# Side-chain requirements of a minibinder against a GrpB family protein

The target was a GrpB family protein from Actinomycetes: MAIELAEYDPSWPEQGARACAELTDAMPGLFLEAEHVGSTSVPGVTAKPVIDIMVSVAGLDEVTAEREAVLERLGYRQQSTGMPGRLFYRRDADAVRLGHNLHIVTAETWDTRNERLFRDHLRAHPETAAEYSALKRHVVREEDDGLAYTKRKTELIQRVVDRERAARGLPLVPVWEE

The starting design was a 74-residue minibinder: MMTPENRRRWREILRGMRSPDDYIFYIWFDGEFDEIFDLMDELEDAEKGESDVSSDEIDELLDRLADAWERVRR

Co-folded model of the target and the binder:
Amino acid sequence: MAIELAEYDPSWPEQGARACAELTDAMPGLFLEAEHVGSTSVPGVTAKPVIDIMVSVAGLDEVTAEREAVLERLGYRQQSTGMPGRLFYRRDADAVRLGHNLHIVTAETWDTRNERLFRDHLRAHPETAAEYSALKRHVVREEDDGLAYTKRKTELIQRVVDRERAARGLPLVPVWEE
Amino acid sequence: MMTPENRRRWREILRGMRSPDDYIFYIWFDGEFDEIFDLMDELEDAEKGESDVSSDEIDELLDRLADAWERVRR
Repeated sequence: MAIELAEYDPSWPEQGARACAELTDAMPGLFLEAEHVGSTSVPGVTAKPVIDIMVSVAGLDEVTAEREAVLERLGYRQQSTGMPGRLFYRRDADAVRLGHNLHIVTAETWDTRNERLFRDHLRAHPETAAEYSALKRHVVREEDDGLAYTKRKTELIQRVVDRERAARGLPLVPVWEE
Repeated sequence: MMTPENRRRWREILRGMRSPDDYIFYIWFDGEFDEIFDLMDELEDAEKGESDVSSDEIDELLDRLADAWERVRR
């Protein structure tokens, strides 16, 4: 499996913001929160250029057939993931626009989402964001195997998430397979 | 077209792919799952009868999916 990384592109925040606005405007009142997450949401971080959006709903059943049709018209196609606490959609890249991933979670879980804790930490700690980017570049140069890439990244991610959860009095949880 | 045996294998692989919602792997991983997503799309098309793949070709897709999933988990 080949991992293709791009250096940070300052247009990524605009694409994230545009996607959030597009979703919110298309379905007023559905999404309680909408945020750009993932590596493209952190200035200076090397990433596969995909825009990850996380939104919250009062309950996953609020995404009715009518609202699914709106997502489909926006180009989002539902993808099965094996994670029962979220809905996941992909929007393919084209010649003008990066691919997008959409994660729909419940409002109840929003404040404690590990994805947001890690993003916020990297945004606040440029030295850790640089460490994360350097790790990605090192692993790609030395290995073609996605397994080694995944495992090396999870040690850093786990340390950061543990710190941020501990600071909030939250129980520690694994971020990946033990 | 998926045979009953193809469908049983498909469902078993999907069941083994269940993950805790606390895992952050799709958002913070950089393409490790792209092959998995592509294979799942092909298998979903075959499940819906929207593809001309044979039952032997579906077995090959299932082998590839199981292998790809095992690689990202290890």

The binder's second helix lay in a site lined by target Val37, Gly38, Ser39, Glu115, Phe118 and Tyr132. The following loop met several target lysines, while the third helix faced target Gln79, Ser80, Phe88 and Arg90. Target Met83 and Trp176 offered further nonpolar surface. All structures were modelled, and every effect on binding came from a computed score rather than an experiment.

## The second helix and its flanking contacts

The first design, with D22L and M40I, ranked better than the start, and both substitutions were kept. Binder Asp22 had rested against target Val173, whereas Leu22 reached Met83 and Trp176, plausible partners for a nonpolar side chain. Binder position 40 moved from target Ser80 to Thr81. Neither substitution was tested alone.

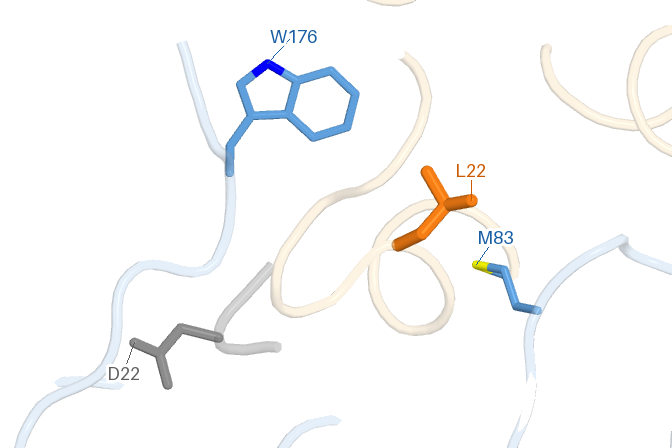
D22L near target Met83 and Trp176, with the old binder laid onto the new pose (old side chain gray, new orange, target blue). The close-ups each come from a single predicted structure, whose polar contacts are dashed; some don't hold up in repeat predictions, and the text doesn't count them.

Combining S19N with W28F left the ranking essentially unchanged, and the pair was not retained. Binder Asn19 stayed against target Trp176, while its hydrogen bond moved from the backbone of Val175 to that of Glu177. Binder Phe28 occupied the tryptophan's pocket, losing target Val42 and Leu122 but gaining Glu115.

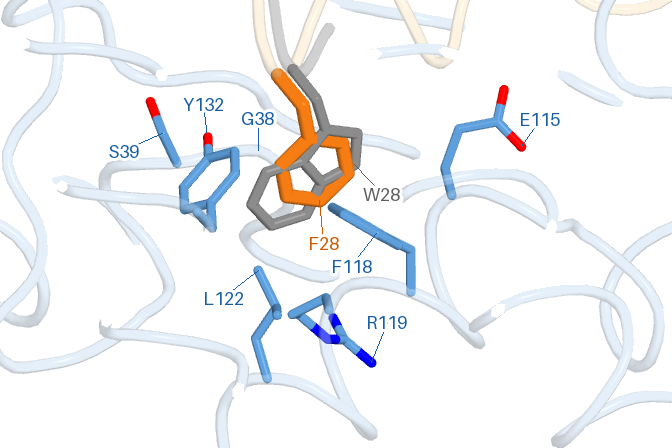
W28F among target Gly38, Ser39, Phe118, Arg119 and Tyr132.

D30W with G31D scored about level with the best design so far, which remained in place. Binder Trp30 kept the contact with target Lys48 and added Val50 and Arg90, while binder Asp31 met target Ile3. Covering more surface here brought no evident net benefit.

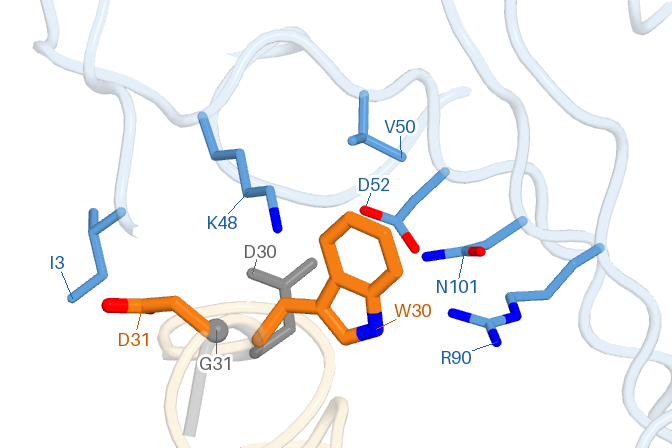
D30W and G31D near target Ile3, Lys48, Val50 and Arg90.

The design carrying I27L and E44Q ranked worse and was discarded. Binder Leu27 retained target Val37, His103 and Glu115 and added Asp52, and binder Gln44 gained hydrogen bonds to the target backbone at Gln78 and Ser80. These local changes did not explain the loss, which may have reflected binder Ser19 and Pro20 parting from target Pro174, Val175 and Trp176.

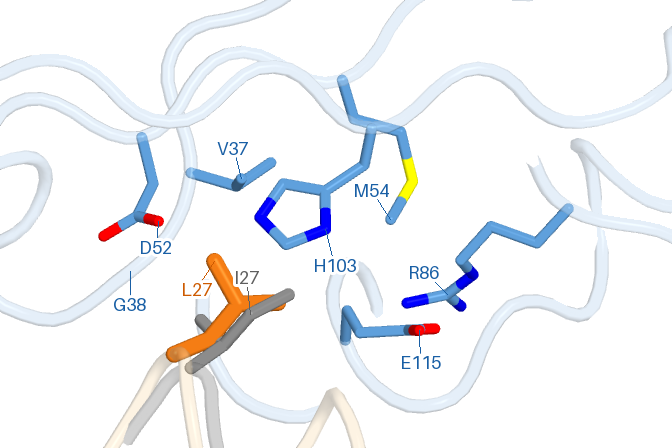
I27L beside target Val37, Asp52, His103 and Glu115.

S19V with W28F gave a predicted gain, and both were carried forward. Binder Val19 lay against target Trp176 without the serine's hydrogen bond, and binder Phe28 made the same contacts as in the S19N design. Since those two variants differed only at position 19, valine was preferred to asparagine, perhaps because a nonpolar group better suited the indole ring.

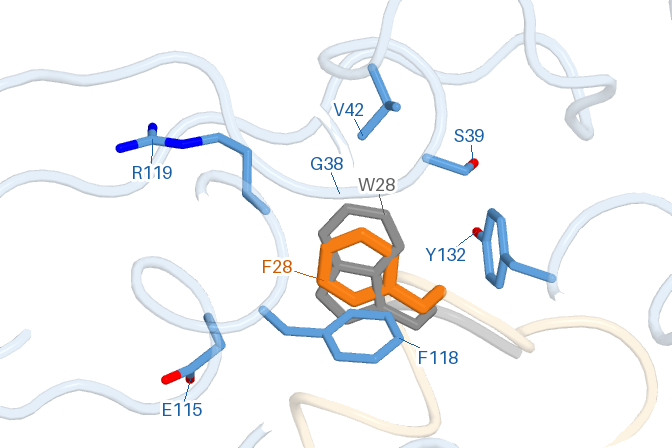
W28F with target Gly38, Val42, Glu115, Phe118 and Tyr132.

I24L and D41R together were superior by the score and were adopted. Binder Leu24 touched the same target residues as isoleucine, namely Asn114, Glu115, Phe118 and Ile157. The charge reversal at binder position 41 exchanged a salt bridge with target Arg77 for one with Asp92, despite bringing a positive charge near Arg90. Either a better leucine fit or the new pairing could have been responsible.

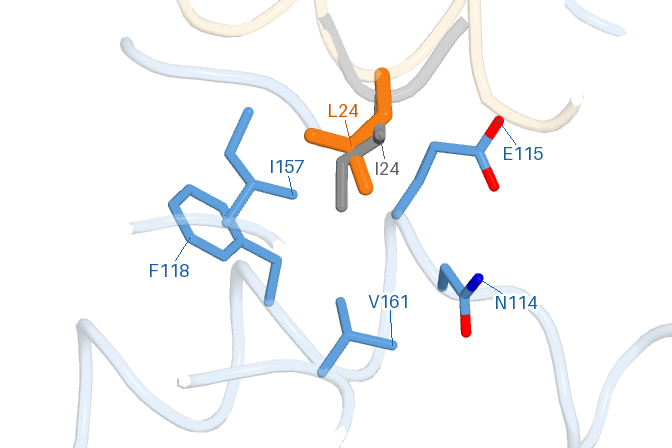
I24L among target Asn114, Glu115, Phe118 and Ile157.

## The surfaces around target Trp176 and Met83

F25Y with W69K produced a large predicted loss and was rejected. Binder Tyr25 formed hydrogen bonds to target Thr154 and the Val175 backbone but gave up Lys153 and Ile157. Binder Trp69 had leaned on target Trp176, whereas lysine found no lasting partner. The new polar bonds apparently failed to repay the lost packing.

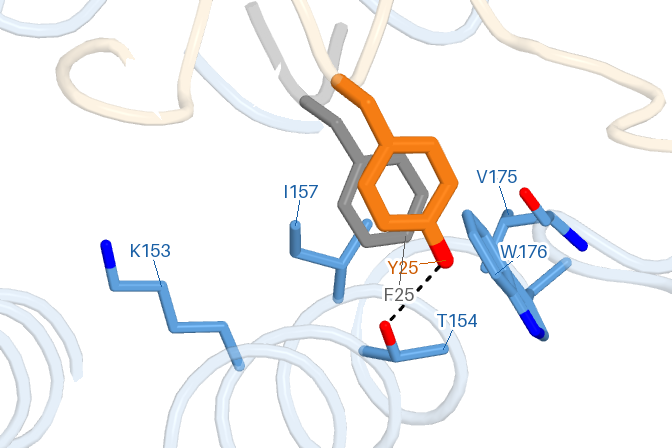
F25Y near target Thr154, Ile157, Val175 and Trp176.

The pairing of Y23F and R41E was inferior by the score and was set aside. Binder Phe23 preserved the ring's contacts with target Thr81, Met83, Arg86, Phe88 and His103 but, lacking a hydroxyl, lost the hydrogen bond to Thr81. Binder Glu41 paired with target Arg77 in place of Asp92, much as the earlier aspartate had. Either change might have carried the cost.

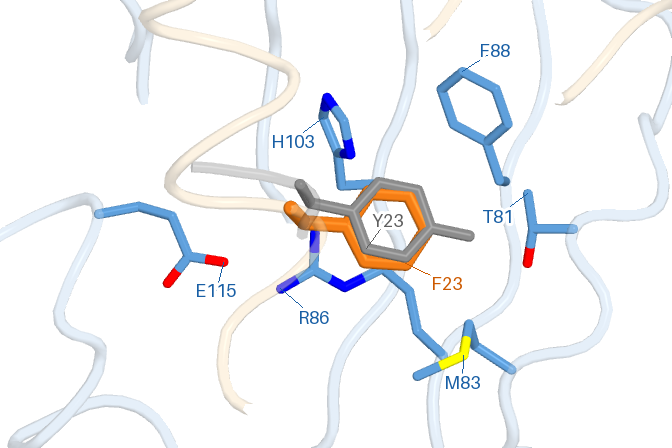
Y23F among target Thr81, Met83, Arg86, Phe88 and His103.

With F25L and E32P, the design ranked far worse and was dropped. The binder shifted on the target, and its Leu25 met target Leu147, Thr150 and Lys151 instead of the patch around Ile157 and Trp176. Binder Pro32 touched target Ile3 but could not replace the glutamate's salt bridge to Lys153. The ring, the charge or both may have held the earlier orientation.

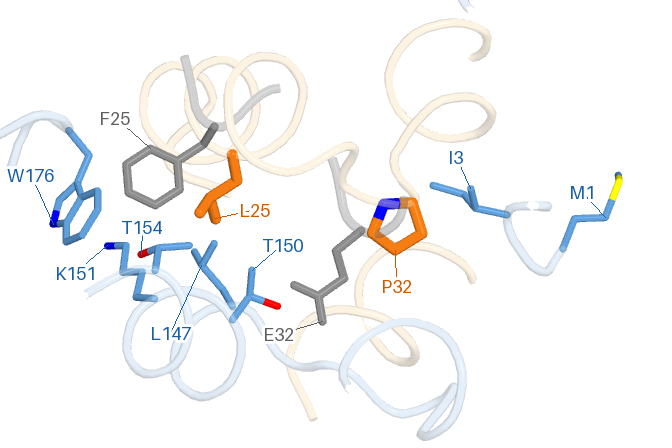
F25L and E32P with target Ile3, Leu147, Thr150 and Lys151.

M17Y plus Y23E was markedly inferior by the score, so neither was kept. Binder Met17 had only grazed target Met83, and tyrosine made no stable contact. Binder Glu23 formed salt bridges with target Arg86 and Arg113, but sat near the acidic Glu115 and surrendered most of the ring's packing, a likely source of the penalty.

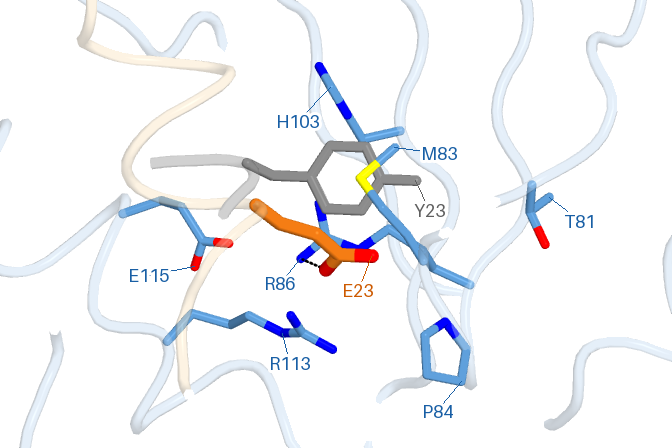
Y23E near target Met83, Arg86, Arg113 and Glu115.

Y23L and D30Y led to a steep predicted loss and were not retained. Binder Leu23 left the pocket around target Met83 and Phe88 for Trp176, while binder Tyr30 exchanged target Lys48 for Val139 and Lys153. The result again suggested that this pocket favored an aromatic ring, although position 30 could have contributed.

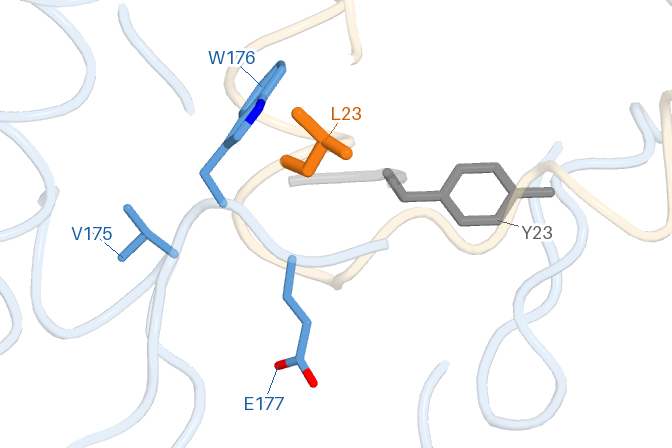
Y23L near target Val175, Trp176 and Glu177, with the old binder laid onto the new pose.

## The target's Ser80 loop and the central pocket

The design with I40V and E44V ranked far worse and was discarded. Binder Ile40 had touched target Thr81, and binder Glu44 had hydrogen-bonded to the backbone of target Ser80. The variant could not be placed reliably, so its contacts were unknown. Valine cannot make that side-chain bond, and its low helix propensity may also have weakened the third helix.

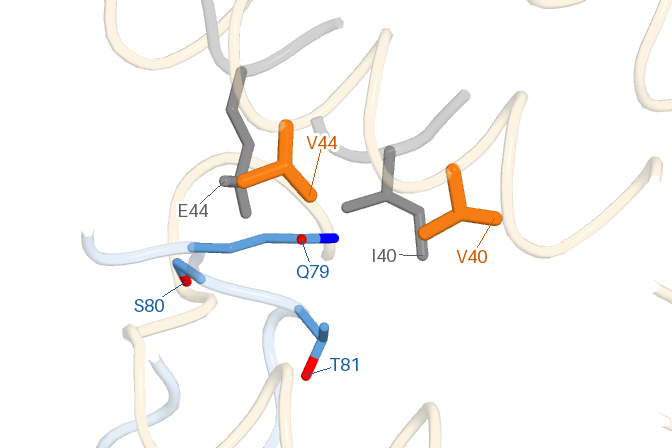
I40V and E44V near target Gln79, Ser80 and Thr81, with the variant laid onto the earlier design's pose.

F29S combined with E44D ranked better and became the best design so far. Binder Phe29 had contacted target Tyr132, Leu135, Lys136, Lys153 and Ile157, whereas serine only brushed the target, a change that did not itself explain the gain. Binder Asp44, however, hydrogen-bonded to both the side chain and backbone of target Ser80, and binder Leu14 and Arg18 engaged target Gly82. These additions may have outweighed the losses, which included the hydrogen bond from binder Tyr23 to target Thr81.

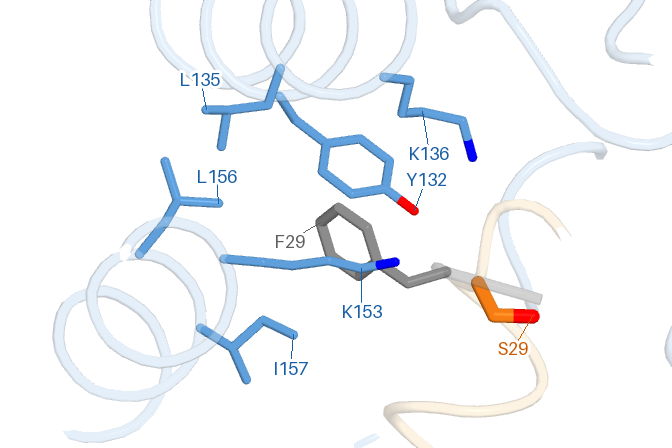
F29S beside target Tyr132, Leu135, Lys136, Lys153 and Ile157.

Introducing L24V and E32G caused a large predicted loss, and both were rejected. The shorter binder Val24 kept target Asn114 and Glu115 but no longer reached Phe118 or Ile157, and binder Gly32 lost the salt bridge to target Lys153. An underfilled pocket and a looser loop were both plausible causes.

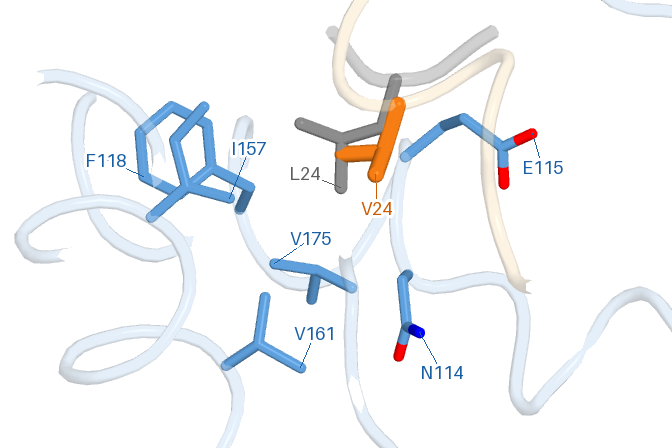
L24V with target Asn114, Glu115, Phe118 and Ile157.

I27P with K48Q proved far inferior by the score and was not adopted. Binder Pro27 kept the backbone hydrogen bond with target Ser39 but lost Val37, Gly38 and Glu115, and binder Phe28 no longer rested on target Tyr132. Replacing the binder's Lys48 removed a like charge near target Arg77, which should have been benign, so poorer filling or helix distortion by proline seemed the likelier cause.

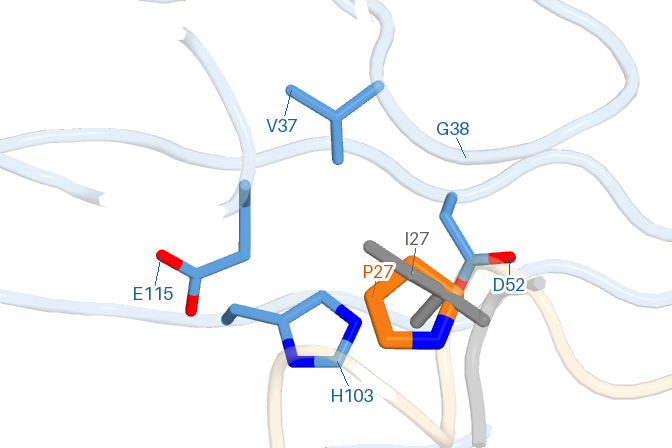
I27P among target Val37, Gly38, Asp52, His103 and Glu115.

F28G and D44S together ranked far worse and were not kept. Glycine removed the binder ring that had sat among target Gly38, Ser39, Phe118, Arg119, Leu122 and Tyr132, while serine replaced the aspartate bonded to target Ser80. No dependable arrangement of the complex emerged, so the emptied pocket remained only a probable explanation.

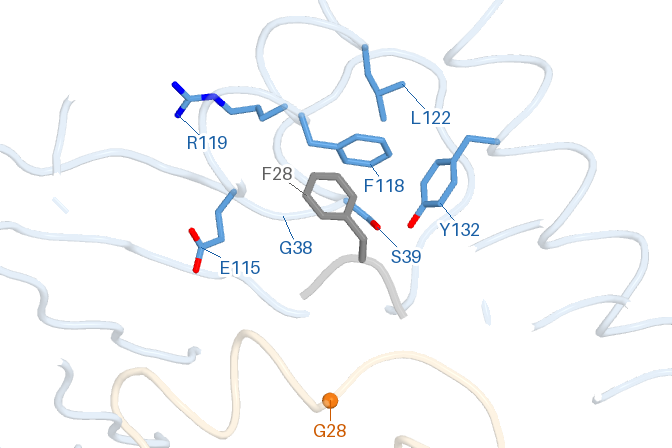
F28G near target Phe118, Arg119, Leu122 and Tyr132, with the variant laid onto the earlier design's pose.

## The interface as a whole

The best design overall carried S19V, D22L, I24L, W28F, F29S, M40I, D41R and E44D. It ranked far better than the start, and its interface was predicted with confidence.

Its sequence was: MMTPENRRRWREILRGMRVPDLYLFYIFSDGEFDEIFDLIRELDDAEKGESDVSSDEIDELLDRLADAWERVRR

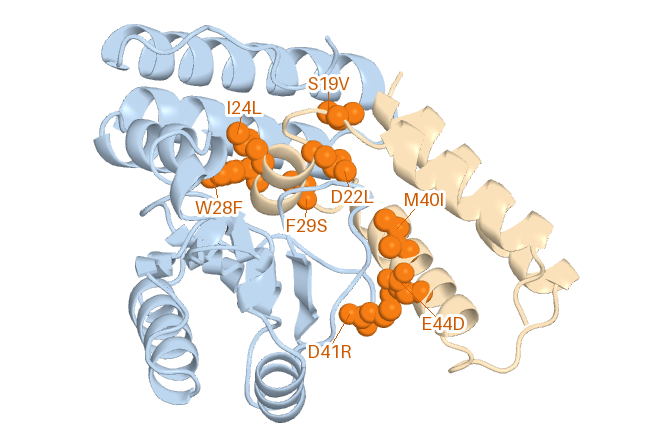
The final complex, with the target pale blue, the binder pale orange and side chains differing from the start as orange spheres.

Because substitutions came in pairs, most preferences at single positions remained inferences. The predictions favored a hydrophobic second helix on the binder, with aromatic rings at 23, 25 and 28, facing target Phe88, Trp176 and Phe118 respectively, along with leucine at 22 and 24 and isoleucine at 27. Around this core they favored binder Val19 and Trp69 against target Trp176, and isoleucine at 40. The preferred polar contacts joined binder Glu32, Arg41 and Asp44 to target Lys153, Asp92 and Ser80 respectively, while position 29 needed no large side chain.

The predictions disfavored designs that removed the core rings, shortened position 24, put proline at 27, lost the acid at 32 or placed valines at 40 and 44. New hydrogen bonds or salt bridges did not rescue designs that had given up packing at 23 or 25.